Engineer: The target is the V4R domain-containing protein from Alcaligenaceae.
Target sequence: MGQTLREKLHWDTQSGQITDADRRYLMLRADVLMGIFRKLEPQAQAQALAAFGQAVRESGGKSAQSYFQSQHNDAPRFLQTMEAYSAELGWGKWAFNQNTPGQWELIVHNSPFAAGFGASEKPVCSAIAGMLSAVGTLIAQAPVSVEETACAAQGCKHCKFVLRTNKASDPP
Starting binder, the first parent: NSYDGEGYSEEEREEILKALDDALKMIKAYGLSEDDEQLILWKDSIIEAYKNGYSKQIVMNMIARFRAVIDAKYEAKLKAAQ

This is the structural model for those sequences.
Amino acid sequence: MGQTLREKLHWDTQSGQITDADRRYLMLRADVLMGIFRKLEPQAQAQALAAFGQAVRESGGKSAQSYFQSQHNDAPRFLQTMEAYSAELGWGKWAFNQNTPGQWELIVHNSPFAAGFGASEKPVCSAIAGMLSAVGTLIAQAPVSVEETACAAQGCKHCKFVLRTNKASDPP
Amino acid sequence: NSYDGEGYSEEEREEILKALDDALKMIKAYGLSEDDEQLILWKDSIIEAYKNGYSKQIVMNMIARFRAVIDAKYEAKLKAAQ
């Protein structure tokens, strides 16, 4: 395991910035962030949550890619790094699993997105799904799909995501 | 943010885009449907990886795998015609 994310962060209280190289971070209460989505009508809420996931996929994917390269494209070590960094960022406790060929699970305990959103009939952790899409594409080097199949906001004990890969050996 | 895939040298961009274009030309040359859902999924995933600035090696590996999928569909088409 390389340098922790905490060790990479520069906290400059004189300028009011938290950075890791050219990446700028901020600290925001989960209920403030997710409260934005709760203020929206259902159709707008779904669109905004999807946009949030897409933004994480794009911007977080750039960071995940550099971490993958620093692990010499070693998928097991990369996934361990993503588990460690997610906990350090307060994105909950992530645990990856592969019980089925071509399919990965992610279990997330204490998702801040579910906790911040509160009770919901539908899954709300689109940010995690977006990051998982980027991670999955890197390790599979192939198209992936991600679905949150259980969410703590729905009353589940934890959030669960299923990642499915589409490799050359699986033609339609 | 730019569709041109930020973080690549001009040479890297040209190599990636040429490789993707060559793969897309294989679809047409083999007489495969351009509306095939799996082929569209592969194309879109490669474009997204490129736009997100994935390393040239990763994007080129994805293109190589895409070409293998195209070849497999062509082989299935030939076998069905026997």
Every structure and every verdict on binding here is computed; nothing has been measured. Round one puts glutamate in place of both Asp36 and Tyr54. Asp36, in a loop, has no steady contact, while Tyr54, in another loop, packs against the target's Gln65 and Leu138. What happens?

Analyst: The pair is predicted to destabilize the complex by a wide margin, so the parent stays. The model no longer settles on a trustworthy placement for the binder. Glu54 brings charge where an aromatic ring met Leu138, which may be the trouble, though two replacements came together.

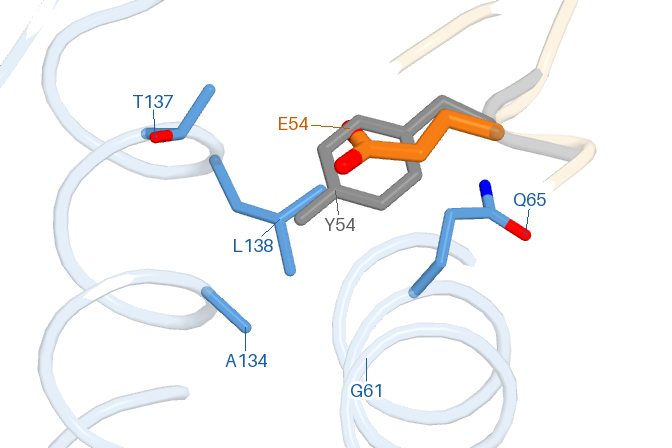
Glutamate in place of Tyr54, laid onto the earlier design's pose, near target residues Gln65, Thr137 and Leu138, with the old side chain gray, the new one orange and the target blue. Throughout, dashed lines are the polar contacts of just the one model drawn; the discussion ignores those that don't recur across predictions.

Engineer: Round two has three replacements: methionine for Glu48, arginine for Tyr54 and methionine for Gln57. Glu48, in helix 2, forms a salt bridge with the target's Arg57 but lies near its like-charged Glu58. Tyr54 has the contacts just described, and Gln57, in helix 3, only grazes the target's Asn73.

Analyst: This variant is far inferior by the score, and again no reliable pose emerges. The parent is unchanged. Met48 cannot keep a salt bridge and Arg54 is charged rather than aromatic; either could contribute, and the round cannot separate them.

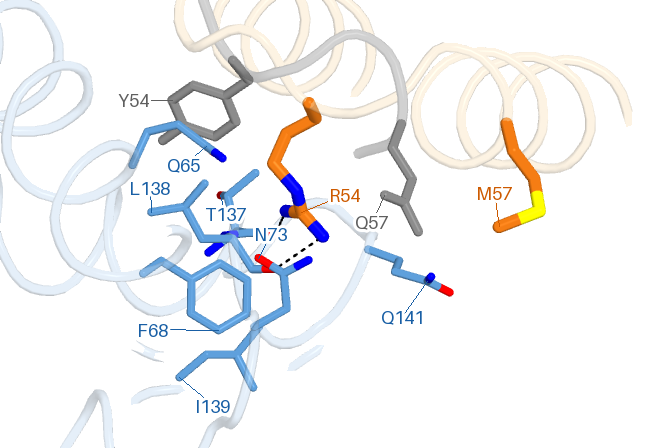
Arginine in place of Tyr54 and methionine in place of Gln57, near target residues Gln65, Asn73 and Leu138.

Engineer: Round three tests position 54 alone, with glutamine in place of Tyr54. It is polar but uncharged, facing the same Gln65 and Leu138.

Analyst: Even alone, it is predicted to destabilize the complex severely, and the binder's placement becomes uncertain. The parent stays. Since glutamine has no charge, the likelier loss is the aromatic ring itself.

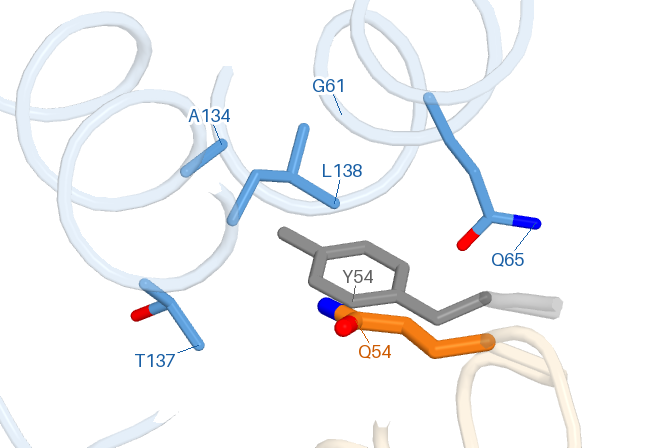
Glutamine in place of Tyr54, near target residues Gln65, Thr137 and Leu138.

Engineer: Round four tries tryptophan in place of Tyr54, along with proline for Glu37 and arginine for Lys51. Those last two sit in helix 2 without steady target contacts.

Analyst: The score barely moves: the trio is neither superior nor inferior, and the parent is kept, Tyr54 included. Trp54 still packs on Gln65 and Leu138 and adds Thr137, while the binder's Met62 lets go of Thr137. Keeping an aromatic side chain probably explains why the contact survives.

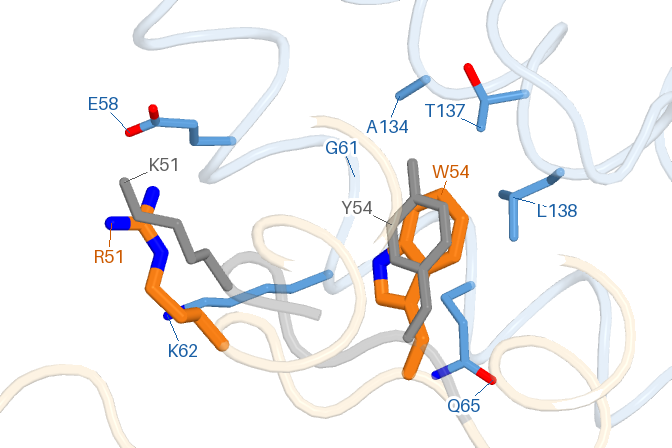
Tryptophan in place of Tyr54 and arginine in place of Lys51, near target residues Gly61, Gln65, Thr137 and Leu138.

Engineer: Round five moves to helix 3: tyrosine in place of Asn61 and valine in place of Met62. Asn61 packs on and hydrogen-bonds to the target's Gln141; Met62 packs on Thr137, Gln141 and Ala142.

Analyst: Together they are predicted to destabilize the complex strongly, with no dependable pose, so neither is adopted. One side chain grows and the other shrinks where both meet Gln141, which may spoil the fit. Which matters more is unknown.

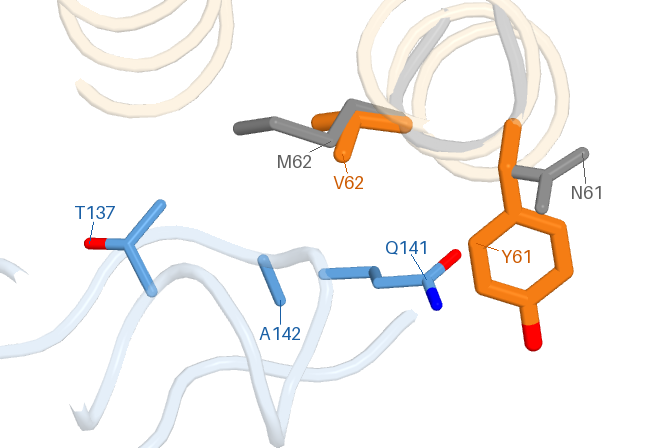
Tyrosine in place of Asn61 and valine in place of Met62, laid onto the earlier design's pose, near target residues Thr137, Gln141 and Ala142.

Engineer: In round six, tyrosine replaces Glu48 and asparagine replaces Ser55. Glu48 still has its salt bridge to Arg57 and its awkward neighbor Glu58. Ser55, in the loop, lightly touches the target's Gln65 and Gln69.

Analyst: This pair is superior by the score, and both replacements enter the new parent. Tyr48's side chain hydrogen-bonds to the backbone of Arg57 and packs on Arg57, Ala134 and Thr137. Asn55 only brushes Gln65. The binder's Asn52 also gains contacts, with Gly61 and the backbone of Lys62. Tyr48 may help by adding contact area without a negative charge near Glu58, but the two replacements are not separated.

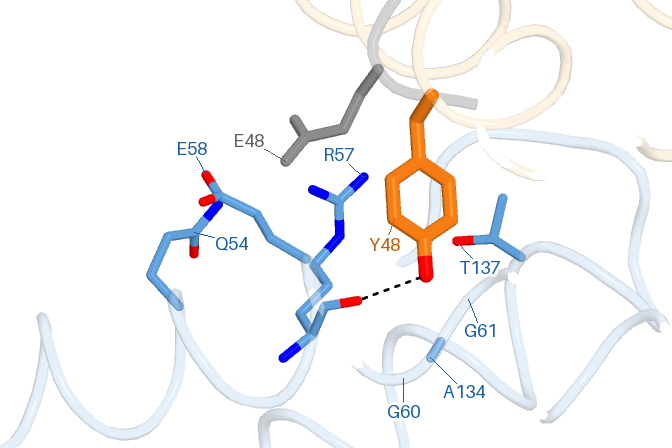
Tyrosine in place of Glu48, near target residues Arg57, Glu58, Ala134 and Thr137.

Engineer: Round seven puts glycine in place of Ser2, and aspartate in place of both Tyr48 and Asn52. Ser2, in a loop, grazes the target's Lys62. Tyr48 has the contacts just listed; Asn52, in helix 2, packs on Gly61 and Lys62 and hydrogen-bonds to the Lys62 backbone.

Analyst: The trio is predicted to destabilize the complex, a plain loss, and the parent holds. Gly2 has no steady contact and Asp48 hardly reaches Arg57. Asp52 does form a salt bridge with Arg57, but crowds the like-charged Glu58. Losing the ring at 48 is a plausible cause, not an isolated one.

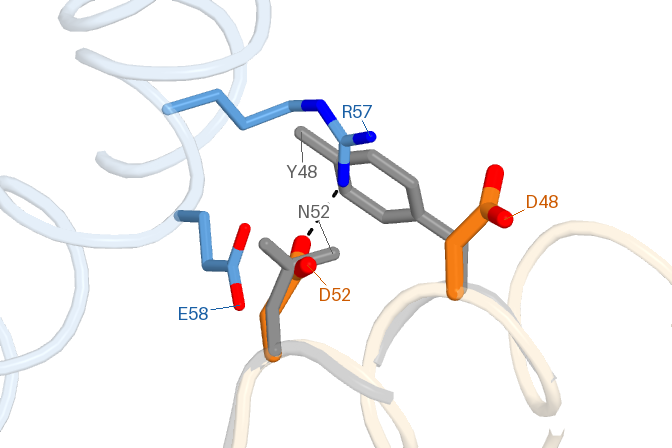
Aspartate in place of Tyr48 and of Asn52, with the old binder laid onto the new pose, near target residues Arg57 and Glu58.

Engineer: Round eight keeps Tyr48 but again puts aspartate in place of Asn52, now with lysine in place of Glu6. Glu6, in a loop, forms a salt bridge with the target's Lys62.

Analyst: It is inferior by a large margin, so the parent stands. Lys6 finds no steady contact, and Asp52 packs on Glu58, this time without a salt bridge to Arg57. Tyr48 also loses its hydrogen bond to the Arg57 backbone. Both replacements set like charges against each other, a likely reason, though their shares are unclear.

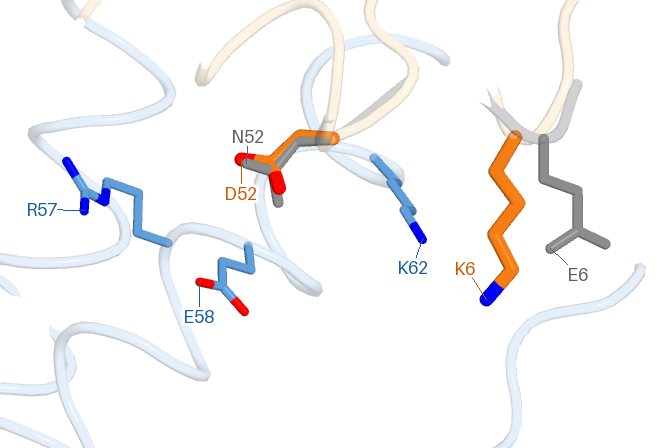
Aspartate in place of Asn52 and lysine in place of Glu6, with the old binder laid onto the new pose, near target residues Arg57, Glu58 and Lys62.

Engineer: Round nine has histidine for Trp42, tryptophan for Tyr54 and asparagine for Arg65. Trp42, in helix 2, packs on the target's Ala142, Pro143 and Lys167. Tyr54 packs on Gln65, Thr137 and Leu138 and hydrogen-bonds to the Leu138 backbone. Arg65, in helix 3, hydrogen-bonds to the backbones of Ala140 and Gln141.

Analyst: The combination is predicted to stabilize the complex, and all three replacements join the parent. His42 keeps Pro143 and gains a side-chain hydrogen bond to the Asn166 backbone. Trp54 holds its three packing partners but not the hydrogen bond, and Asn65 keeps only the bond to Gln141. Nearby, Asn55's backbone now hydrogen-bonds to Gln65. His42's new polar contact may help, but no single replacement can take the credit.

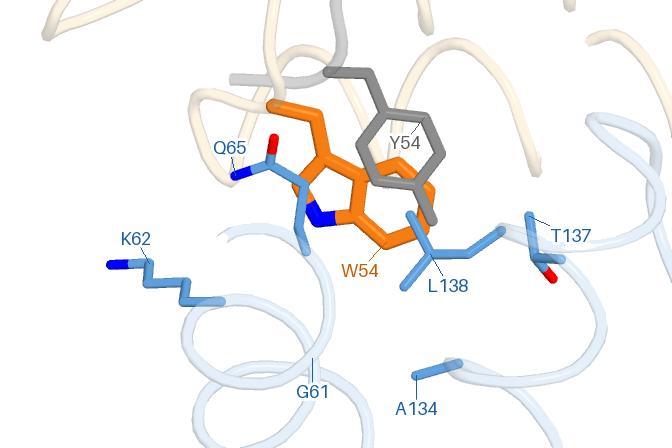
Tryptophan in place of Tyr54, near target residues Gln65, Ala134, Thr137 and Leu138.

Engineer: Round ten uses threonine for Asn55, phenylalanine for Met62 and glutamate for Ala72. Asn55 has that backbone bond to Gln65 and packs on Gln69; Met62 packs on Thr137 and Gln141; Ala72, in helix 3, skims the target's Ala168.

Analyst: The score falls heavily and the pose becomes unreliable, so the parent is unchanged. Rigid, bulky Phe62 may fit poorly where flexible methionine sat, but with three replacements that stays a guess.

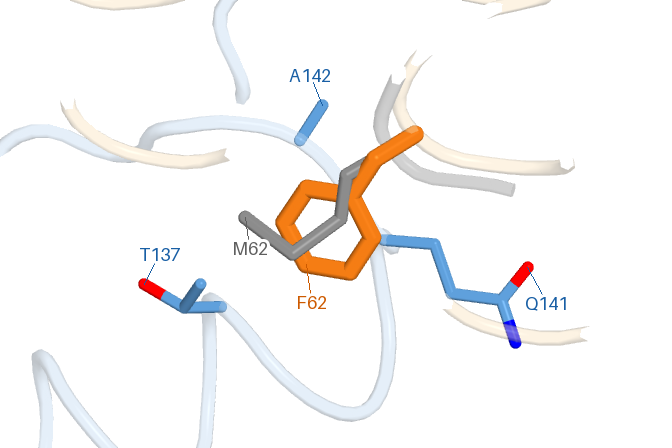
Phenylalanine in place of Met62, near target residues Thr137, Gln141 and Ala142.

Engineer: Round eleven is proline in place of Ser33, a loop residue with no steady target contact.

Analyst: It is predicted neither to stabilize nor to destabilize the complex noticeably, and the parent keeps Ser33. Pro33 touches nothing on the target either, which fits the flat result.

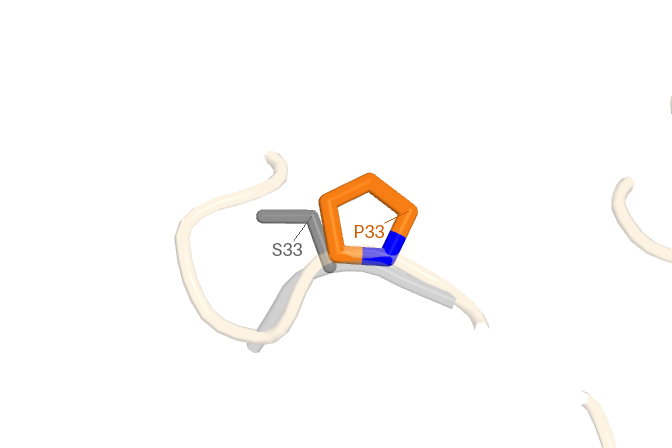
Proline in place of Ser33, with no target residue close enough to be drawn.

Engineer: Round twelve is methionine in place of Val69, in helix 3, where valine packs on the target's Ala168.

Analyst: This single replacement is superior by the score, and Met69 enters the parent. It packs on Lys167 as well as Ala168, probably because the longer nonpolar chain reaches further.

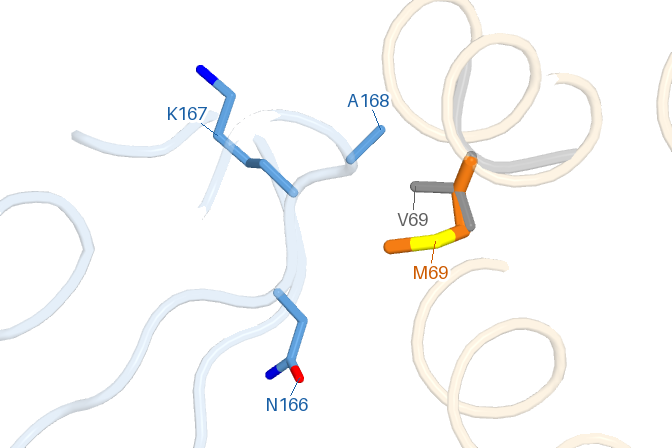
Methionine in place of Val69, near target residues Asn166, Lys167 and Ala168.

Engineer: Round thirteen puts tyrosine in place of Leu41 and leucine in place of Ala68. Leu41, in helix 2, packs on the target's Pro143; Ala68, in helix 3, just meets Ala168.

Analyst: The pair is far inferior by the score, and the parent stays. Yet Tyr41 packs on Pro143, Val144 and Asn166 and hydrogen-bonds to the backbones of Val144 and Ser145, while Leu68 still just meets Ala168. The contacts do not explain this loss.

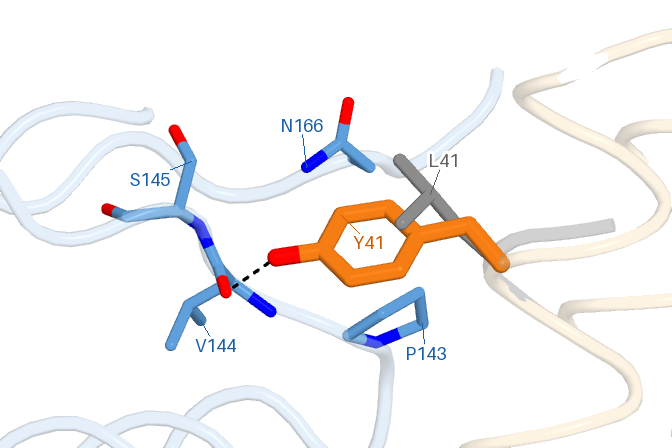
Tyrosine in place of Leu41, near target residues Pro143, Val144, Ser145 and Asn166.

Engineer: Round fourteen has serine for Asn55, valine for Met69 and leucine for Lys77. Asn55 and Met69 have the contacts already described; Lys77, in helix 3, has none that lasts.

Analyst: The trio is predicted to destabilize the complex, clearly but not drastically, and is not adopted. Ser55 loses the backbone bond to Gln65, Val69 still packs on Lys167 and Ala168, and Leu77 touches nothing steadily. The weaker hold at 55 may matter, and so may undoing Met69, which helped on its own.

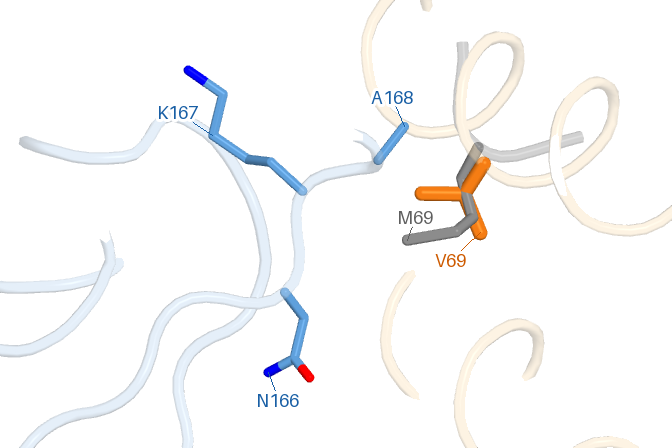
Valine in place of Met69, near target residues Asn166, Lys167 and Ala168.

Engineer: Round fifteen is lysine in place of Ser45, a helix 2 residue packed on the target's Pro143.

Analyst: Alone, it is predicted to destabilize the complex greatly, and no trustworthy pose remains. The parent keeps Ser45. A long, charged chain probably suits the spot beside nonpolar Pro143 badly.

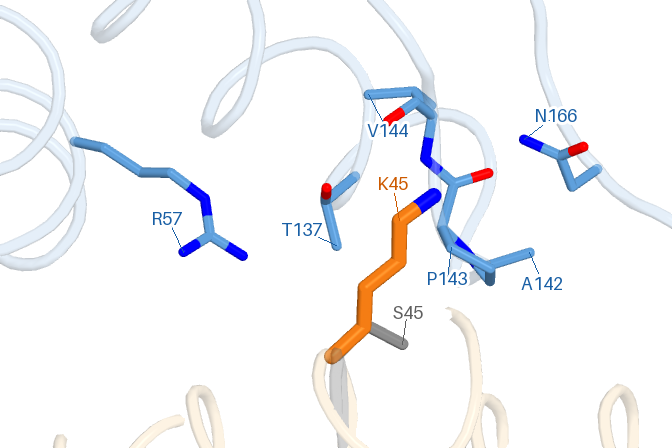
Lysine in place of Ser45, laid onto the earlier design's pose, near target residues Ala142, Pro143 and Asn166.

Engineer: Round sixteen puts isoleucine in place of His42, serine in place of Met62 and alanine in place of Met69. His42 packs on Pro143 and bonds to the Asn166 backbone, Met62 packs on Thr137 and Gln141, and Met69 on Lys167 and Ala168.

Analyst: This one is inferior by a wide margin, again without a dependable pose, and the parent stays. Isoleucine cannot make histidine's side-chain hydrogen bond, and the other two lose nonpolar reach. Any of these may contribute.

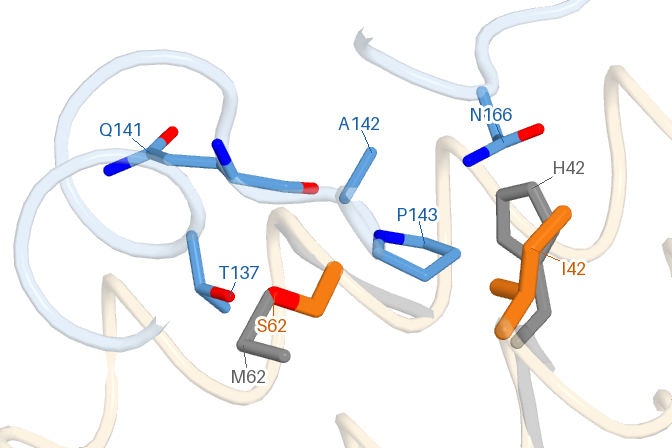
Isoleucine in place of His42 and serine in place of Met62, laid onto the earlier design's pose, near target residues Thr137, Gln141, Pro143 and Asn166.

Engineer: Which design is the overall best?

Analyst: The parent set in round twelve, predicted to be far superior to the starting binder. It carries His42, Tyr48, Trp54, Asn55, Asn65 and Met69.
Final binder: NSYDGEGYSEEEREEILKALDDALKMIKAYGLSEDDEQLILHKDSIIYAYKNGWNKQIVMNMIANFRAMIDAKYEAKLKAAQ

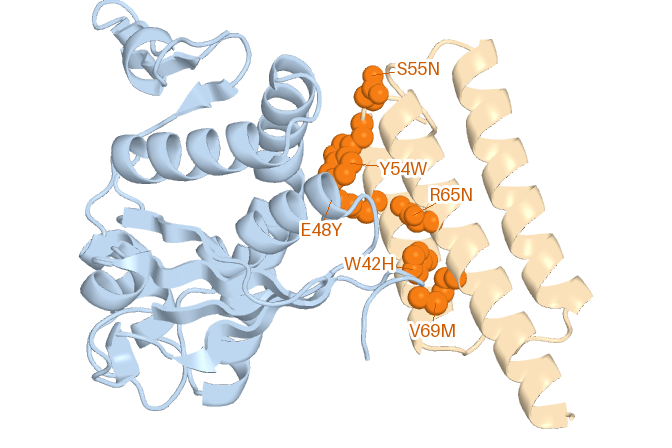
The whole final complex, with the target pale blue, the binder pale orange and the side chains that differ from the start shown as orange spheres.

Engineer: So what does this target want from a binder?

Analyst: The predictions most firmly favor three things, each tested by a single replacement. Position 54 needs an aromatic side chain against Gln65 and Leu138: glutamine alone ruins the prediction, while tryptophan appears in a winning combination. Position 69 prefers methionine to valine beside Lys167 and Ala168. Position 45 should not be lysine next to Pro143; small serine works.

Other lessons are less certain, because replacements came together. Tyrosine at 48 looks good against Arg57, and asparagine at 52 looks safer than aspartate, which sits close to Glu58. Histidine at 42 suits Pro143 and the Asn166 backbone. Asparagine at 55 and 65 belongs to the best design, with polar contacts to Gln65 and Gln141. At 61 and 62, asparagine and methionine are best left alone: every combination that changed either one fared far worse. The same caution covers Leu41, even though tyrosine there gains contacts. Position 33, away from the interface, appears free to vary.